# Shaping a minibinder against a streptococcal GNAT-domain toxin

The binder covers a surface built around a long loop, where aromatic and other nonpolar side chains lie between helices bearing acidic residues. This surface belongs to the target, the GNAT-domain toxin component of a Streptococcus toxin-antitoxin system. Every structure and outcome here is a model's prediction, not an experimental measurement.

Target sequence: MPEIIDYGSWLGDIKKASSLFDCGDSHVNDYFKKRSGNDSSRRLLLYVSENQILGFVTVSLANLKMSIQNHNEIETDAVLYINGLGVDRKHHREKIGSHLLQVAFSISLSIDMMAPIKGVYLVALREAMDFCDEFEFTYLSRDPMSDFNSKEFPMFLSIETIKDLGILPYLNAYELNDE

Starting binder sequence: MFGDLGLTPTEFFEAIMEAYGDNLEAVYFYYDMAERNLRKFERHGYEPDEEEIEFLEEFVALLAYFLEQNQ

Predicted structure:
């Protein structure tokens, strides 16, 4: 039975499973294999089935300068940053990537309930833009004249749009004082 | 954001045409990127920046007109 589980909670053979993981992009593979250990600044979630890692997503909190209303204040917007997401090439049917992204959205909703955030941020490679577009991400151009020649595309999905997706907050498993 | 350039949509369109006007792939890229953002802002009713929506409406229209004339 496939599941999405925190790296630190998975009882499988991490080293073996990580060595077999191949998403089809050597940089993403190398990132995952080098980061499959303890990284206290990021949470690593694994999509696992029968002692295999079929996908991963890493998330962290970040602050972005989303807009400037120069009323003598500098505004920084707290966001959930997706540091990386990869799916094993043998399982590129898009449902694993979609499930991993939806868990990130679920986490963002849980965080927002405790302390407001503006949404989810990522930097997509060109080939990932259509996938992110399907999830309603908008493009955050930083230097529009250079965009056509760029390989990296900052994208953002607002917390208000995430609320409209009908996804449940991740903290349902952590409800307090239910007795 | 496109609207944060300090340019009007016409001025930015002209800059794109000067830099990329002979490259229809580039023109389609800018049209596609701007149009995707515009549709999402309209669909979700989320308007964090009305100036951005107004900018995109005119910019997309200019690009669409250019692309129709170059079929």
């Amino acid at each position: 039975m496939p599941e999405i589980i925190d790296y630190g909670s998975w009882l499988g053979d991490i080293k073996k499973a990580s060595s077999l993981f191949d998403c089809g992009d050597s940089h993403v593979n190398d990132y995952f294999k080098k980061r499959s250990g303890n990284d206290s600044s990021r949470r690593l979630l694994l999509y696992v089935s029968e002692n295999q890692i079929l996908g991963f997503v890493t998330v962290s909190l970040a602050n972005l300068k989303m807009s400037i209303q120069n009323h003598n204040e500098i505004e920084t917007d707290a966001v959930l940053y997706i540091n990386g997401l990869g799916v094993d090439r043998k399982h590129h049917r898009e449902k694993i990537g979609s499930h991993l992204l939806q868990v990130a959205f679920s986490i963002s909703l849980s965080i927002d309930m405790m302390a407001p955030i503006k949404g989810v941020y990522l930097v997509a490679l060109r080939e990932a833009m259509d996938f992110c577009d399907e999830f309603e991400f908008t493009y955050l151009s930083r230097d529009p004249m250079s965009d056509f020649n760029s390989k990296e595309f900052p994208m953002f999905l607002s917390i208000e749009t995430i609320k409209d997706l009908g996804i449940l907050p991740y903290l349902n498993a952590y409800e307090l004082n239910d007795e | 954001m496109f609207g944060d350039l300090g340019l009007t949509p016409t001025e930015f369109f002209e800059a794109i045409m000067e830099a990329y006007g002979d490259n229809l792939e580039a023109v389609y890229f800018y049209y596609d990127m701007a149009e995707r953002n515009l549709r999402k802002f309209e669909r979700h009713g989320y308007e964090p920046d009305e100036e951005e929506i107004e900018f995109l409406e005119e910019f997309v229209a200019l690009l669409a007109y250019f692309l129709e004339q170059n079929q």

The binder has 71 residues, so every residue numbered above 100 is the target's. The target loop runs from E136 to S146, with D130, D133, F148 and E160 in helices around it. The binder meets this surface mainly through helix 2, supported by helix 1 and its loops. Each mutant is made from the current lead and compared with it.

## The N-terminal loop and the aromatic patch

The first mutation is L to Y at position 7, a loop residue with no lasting target contact. The mutant ranks about the same, and the starting design stays. Y7 also finds no steady partner, which probably explains the indifference.

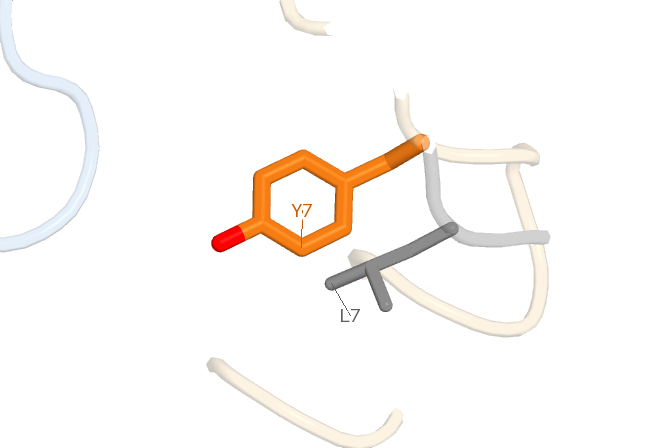
L to Y at position 7, old side chain in gray and new in orange, with no target residue (blue in other close-ups) near enough to draw. Each close-up shows one of several predicted models, with close polar atoms joined by dashes; the description keeps to bonds found in a majority of the models.

F to W at position 29 changes a helix 2 residue resting on the target's D147, F148 and F153. This mutant ranks better and becomes the current lead. W29 keeps those partners and adds Y139, suggesting that the larger indole fills the aromatic patch more completely. The binder's N-terminal contacts also rearrange.

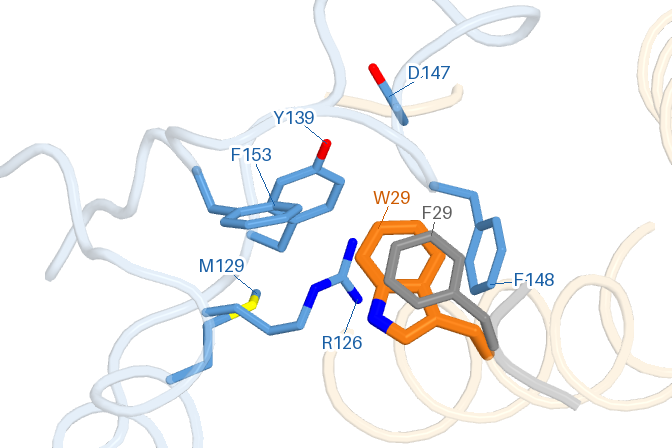
F to W at position 29, with target Y139, D147, F148 and F153.

W to F at position 29, on that same patch, comes with Y to M at position 46, a loop residue lying against E160. The pair is computed to be unfavorable. F29 loses Y139, and M46 only grazes S158 and T161. The previous mutant implicates the smaller ring, though methionine may add to the cost.

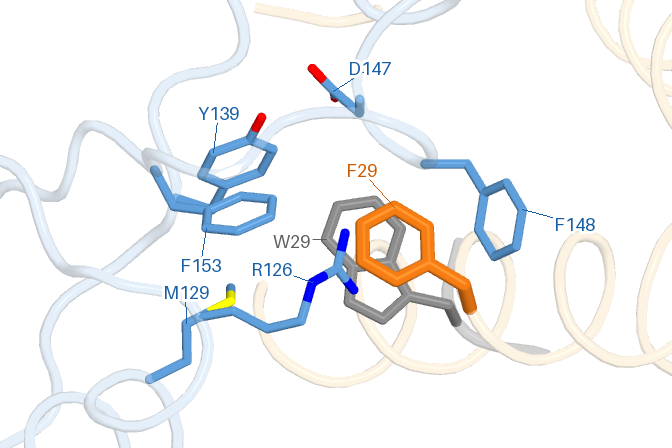
W to F at position 29, with target Y139, D147, F148 and F153.

## Helix 2 and its acidic and aromatic neighbors

F to Q at position 2 is combined with K to Y at position 40. F2 touches Y139 and S141, while K40 lies along D133 and E136 to T138, forming a salt bridge with D133 and a hydrogen bond to the F137 backbone. The mutant ranks worse. Q2 has no stable contact, and Y40 hydrogen-bonds to D133 but lacks the charge pairing and the F137 bond. Either mutation could be responsible.

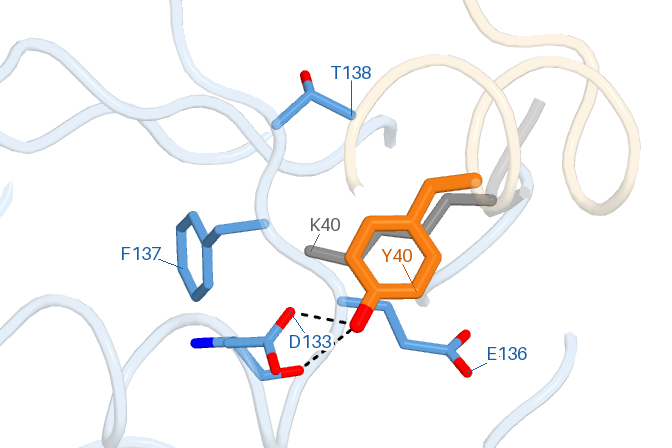
K to Y at position 40, with target D133, E136, F137 and T138.

K to S at position 40 alone replaces this partner of D133 and F137. The mutant is predicted to bind more weakly. S40 makes only a hydrogen bond to the E136 backbone, so lysine's reach and positive charge both seem useful beside these acids.

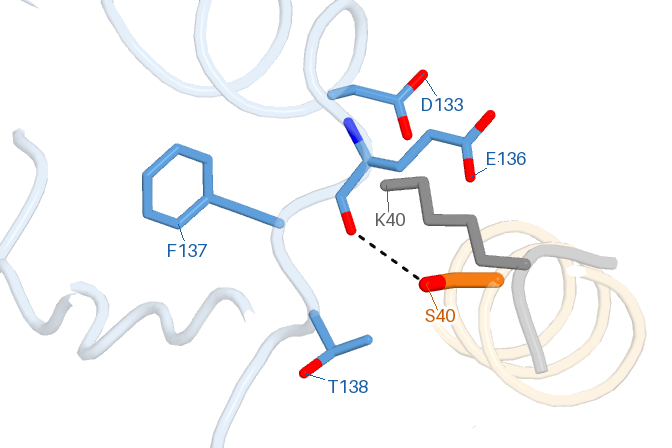
K to S at position 40, with target D133, E136, F137 and T138.

W to Y at position 29 exchanges the ring that spans Y139, D147, F148 and F153. It ranks far worse. Y29 holds only F148 and F153. Since the similarly sized phenylalanine still touches D147, the hydroxyl may be poorly accommodated, on top of the loss of indole surface.

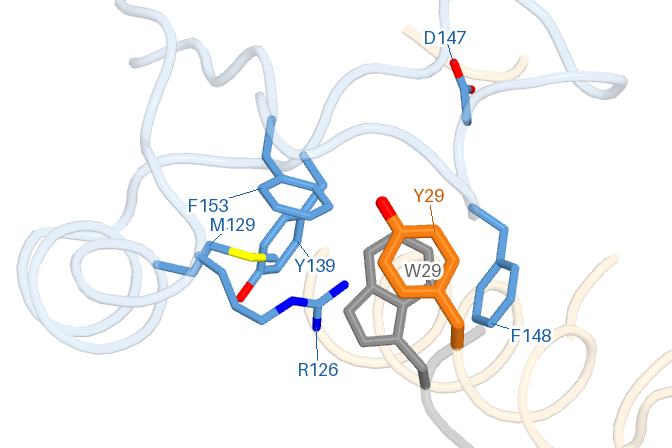
W to Y at position 29, with target Y139, D147, F148 and F153.

E to D at position 25 accompanies R to H at position 36. E25 leans on F148, and R36 forms salt bridges with D130 and D133. The combination is computed to be strongly unfavorable. The binder cannot be placed reliably, so there are no contacts to explain why.

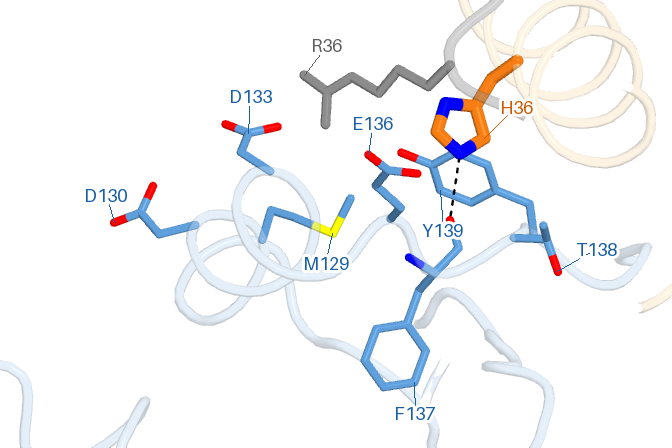
R to H at position 36, with target residues including D130 and D133.

F to Q at position 41 replaces a ring that sits on T138. The ranking is essentially unchanged, and F41 stays. Q41 makes no persistent contact, suggesting that the ring contributes little.

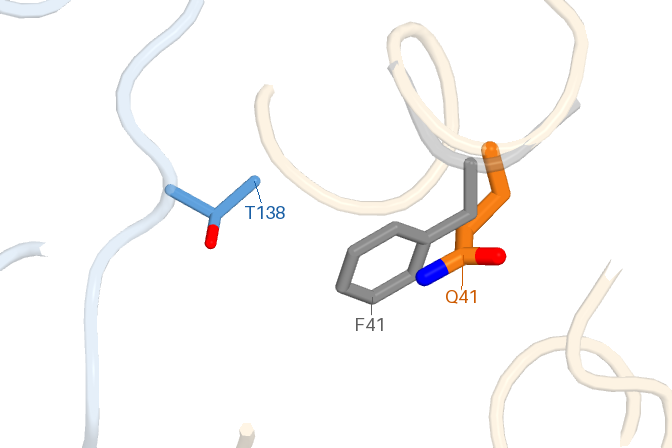
F to Q at position 41, with target T138.

F to I at position 12, against P144 in helix 1, is paired with K to F at position 40, the partner of D133 and F137. Weaker binding is predicted. I12 still touches P144, while F40 lies on E136, T138 and T161 without the salt bridge or backbone bond. That loss is the likelier cause, given the serine result.

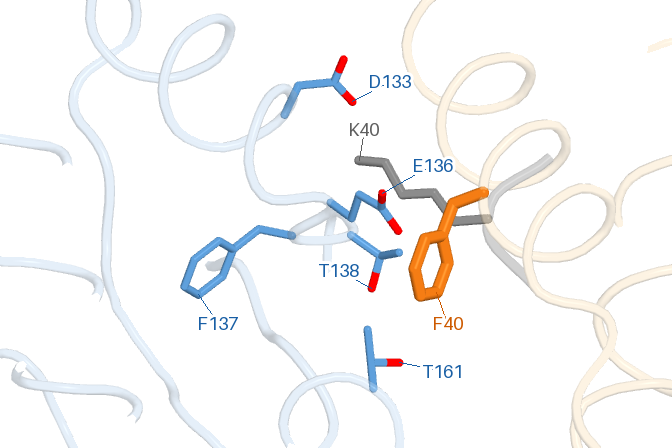
K to F at position 40, with target D133, E136, T138 and T161.

## The flanks at S141 and E160

F to Y at position 12 comes with R to K at position 36, changing the ring on P144 and the partner of D130 and D133. The mutant ranks better, and both mutations enter the current lead. Y12 keeps P144 and adds a hydrogen bond to S141, whereas K36 hardly reaches the aspartates. The new hydroxyl is a plausible source of the gain, but neither mutation is tested alone.

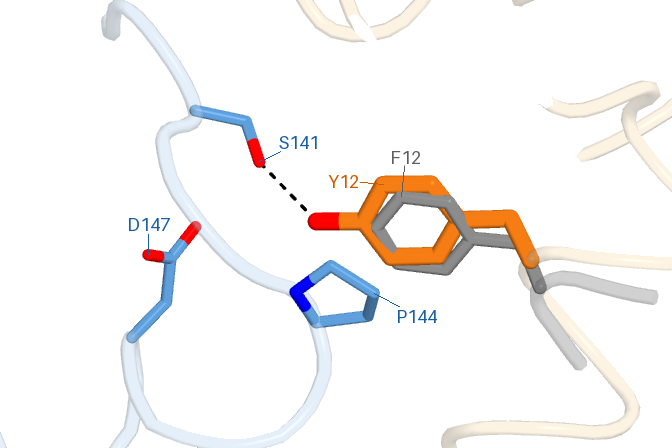
F to Y at position 12, with target S141, P144 and D147.

P to Q at position 48 alters a helix 3 residue with no regular target contact. The mutation is computed to be favorable and is carried forward. Q48 hydrogen-bonds to E160, and the binder's H44 gains a bond to T161. The amide probably extends the interface by supplying a donor that proline lacks.

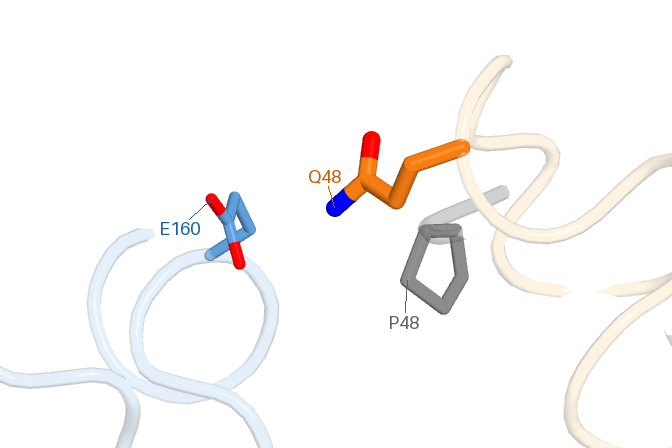
P to Q at position 48, with target E160.

## Along the target's long loop

N to W at position 37 is joined by K to Q at position 40. N37 nestles against T138 and Y139 and bonds to the Y139 backbone, while K40 engages D133 and the F137 backbone. This mutant ranks far worse, and no dependable bound arrangement emerges. Disrupting neighboring polar anchors may be the reason, but no contacts are available to confirm it.

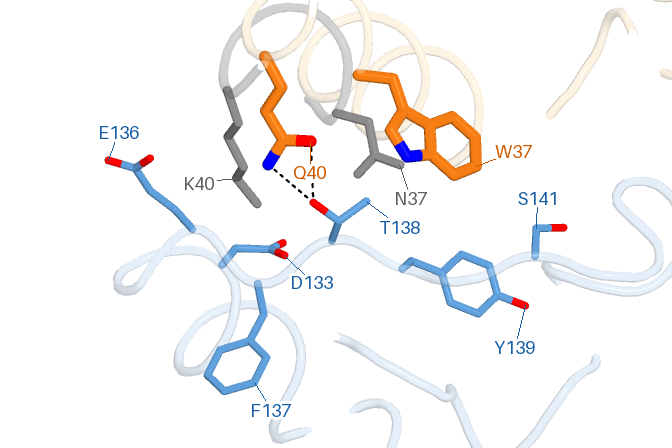
N to W at position 37 and K to Q at position 40, with target D133, F137, T138 and Y139.

Y to W at position 12 and M to F at position 33 change the residues on S141 and P144, and on M129 and Y139, respectively. The mutant is predicted to bind much more weakly. W12 loses the S141 hydrogen bond, F33 trades M129 for S141, and the binder's F2 and L5 lose contacts. Added bulk at either position may crowd the region around S141.

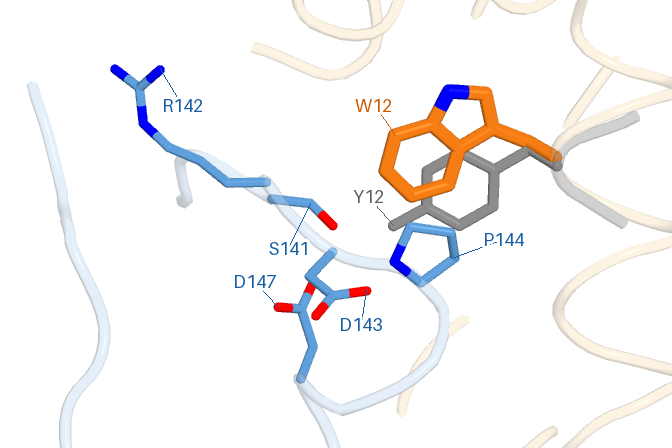
Y to W at position 12, with target residues including S141 and P144.

I to F at position 16, which only brushes P144, comes with N to L at position 37, which bonds to the Y139 backbone. Together they are computed to be highly unfavorable. The binder's placement is too uncertain to read contacts from, although a leucine side chain cannot make asparagine's hydrogen bond.

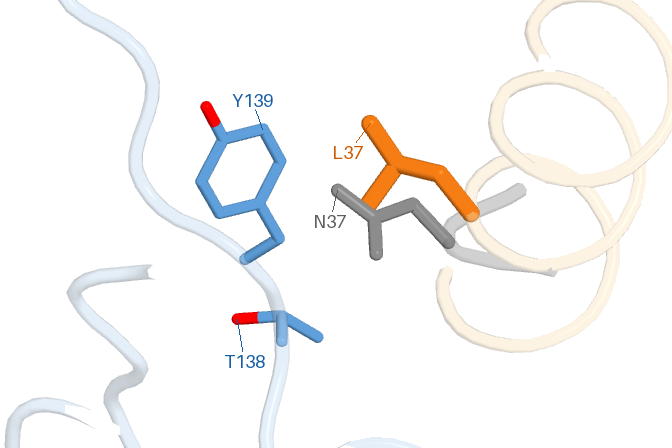
N to L at position 37, with target T138 and Y139.

M to H at position 1 is paired with Y to D at position 20. M1 touches L140, while Y20 covers M145 and F148 and bonds to N149 and the M145 backbone. The mutant ranks level with the current lead and is not kept. H1 adds a hydrogen bond to T138, but D20 scarcely meets F148 and N149. A gain may offset a loss, or both may be minor.

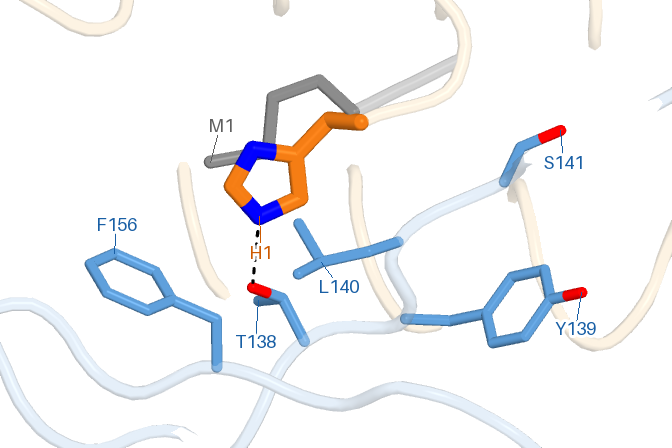
M to H at position 1, with target residues including T138 and L140.

N to Y at position 23, a loop residue skimming F148, accompanies N to L at position 37, on T138 and Y139. Much weaker binding is predicted. Y23 settles on F148, but L37 retains only T138, losing Y139 and its backbone bond. Both leucine mutants fare badly, which points to position 37 without isolating it.

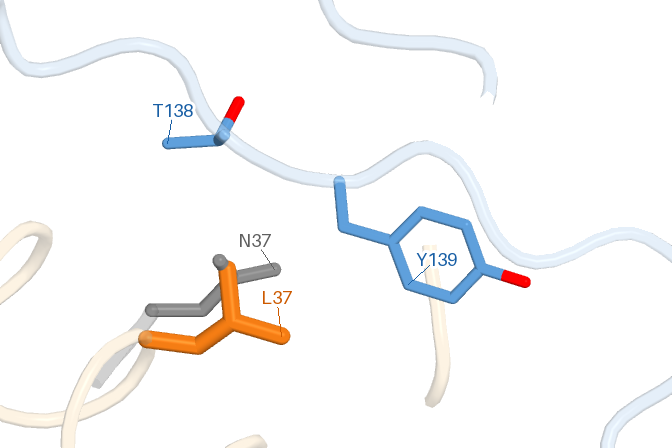
N to L at position 37, beside target T138 and Y139.

## From T138 to the E160 helix

F to L at position 41 puts an aliphatic side chain in place of the ring on T138. The mutation is computed to be neutral and is not adopted. L41 makes only glancing contact, which, like the glutamine result, suggests a tolerant position.

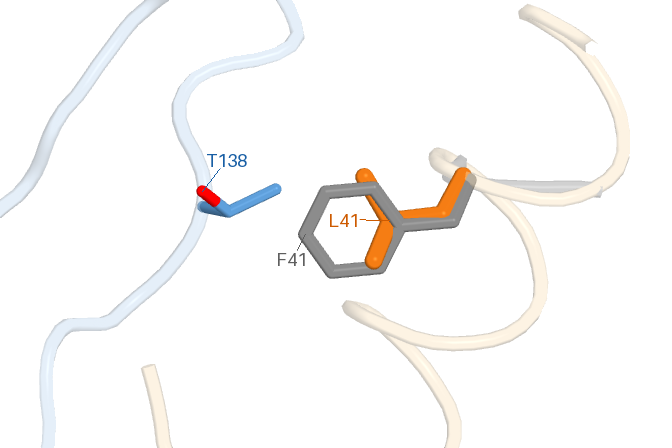
F to L at position 41, with target T138.

I to V at position 16, at the fringe of P144, comes with Y to H at position 46. Y46 rests on E160 and T161 and bonds to D164 and the E160 backbone. The mutant is predicted to bind more tightly and becomes the current lead. V16 sits against P144, H46 keeps the E160 packing and D164 bond, and the binder's H44 switches a hydrogen bond from T161 to D164. Smaller side chains may allow a closer fit, though their contributions cannot be separated.

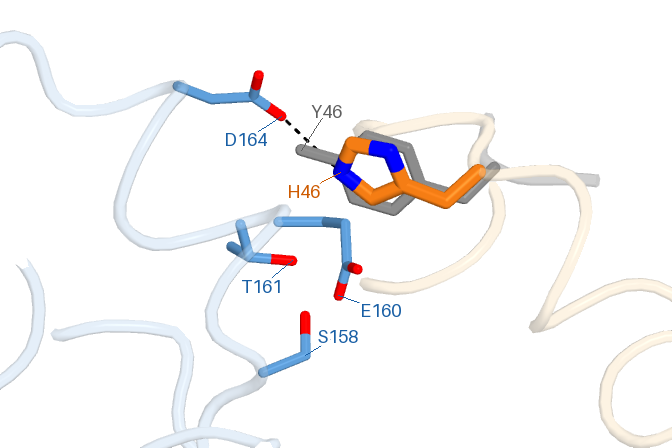
Y to H at position 46, with target S158, E160, T161 and D164.

## The whole interface

This last mutant is the best design overall, ranking far better than the start with a confidently predicted interface. It carries the new residues Y12, V16, W29, K36, H46 and Q48.

Final binder sequence: MFGDLGLTPTEYFEAVMEAYGDNLEAVYWYYDMAEKNLRKFERHGHEQDEEEIEFLEEFVALLAYFLEQNQ

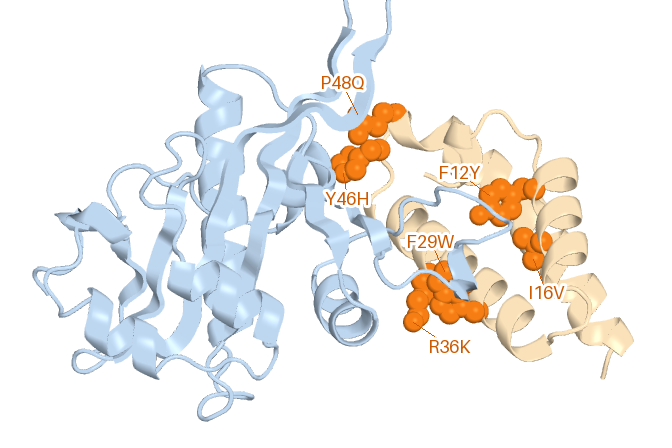
The final complex, with the target in pale blue, the binder in pale orange and side chains that differ from the start as orange spheres.

The predictions favor a helix 2 that combines aromatic packing with polar anchors. Tryptophan at position 29 spans the target's Y139, F148 and F153, and lysine at position 40 pairs with D133 while bonding to the F137 backbone. Asparagine at position 37, bonded to the Y139 backbone, and flexible methionine at position 33 also appear worth keeping, though that evidence comes from paired mutations.

At the edges, the predictions favor hydrogen-bonding side chains, most clearly glutamine at position 48 facing E160. Tyrosine at position 12, facing S141, is favored together with K36, and histidine at position 46, facing D164, together with V16. Positions 7 and 41 tolerate the substitutions tried. The predictions argue against smaller rings at position 29, especially tyrosine, and uncharged residues at position 40. More tentatively, they disfavor hydrophobic replacements at position 37, enlarging positions 12 and 33 together, and combining D25 with H36.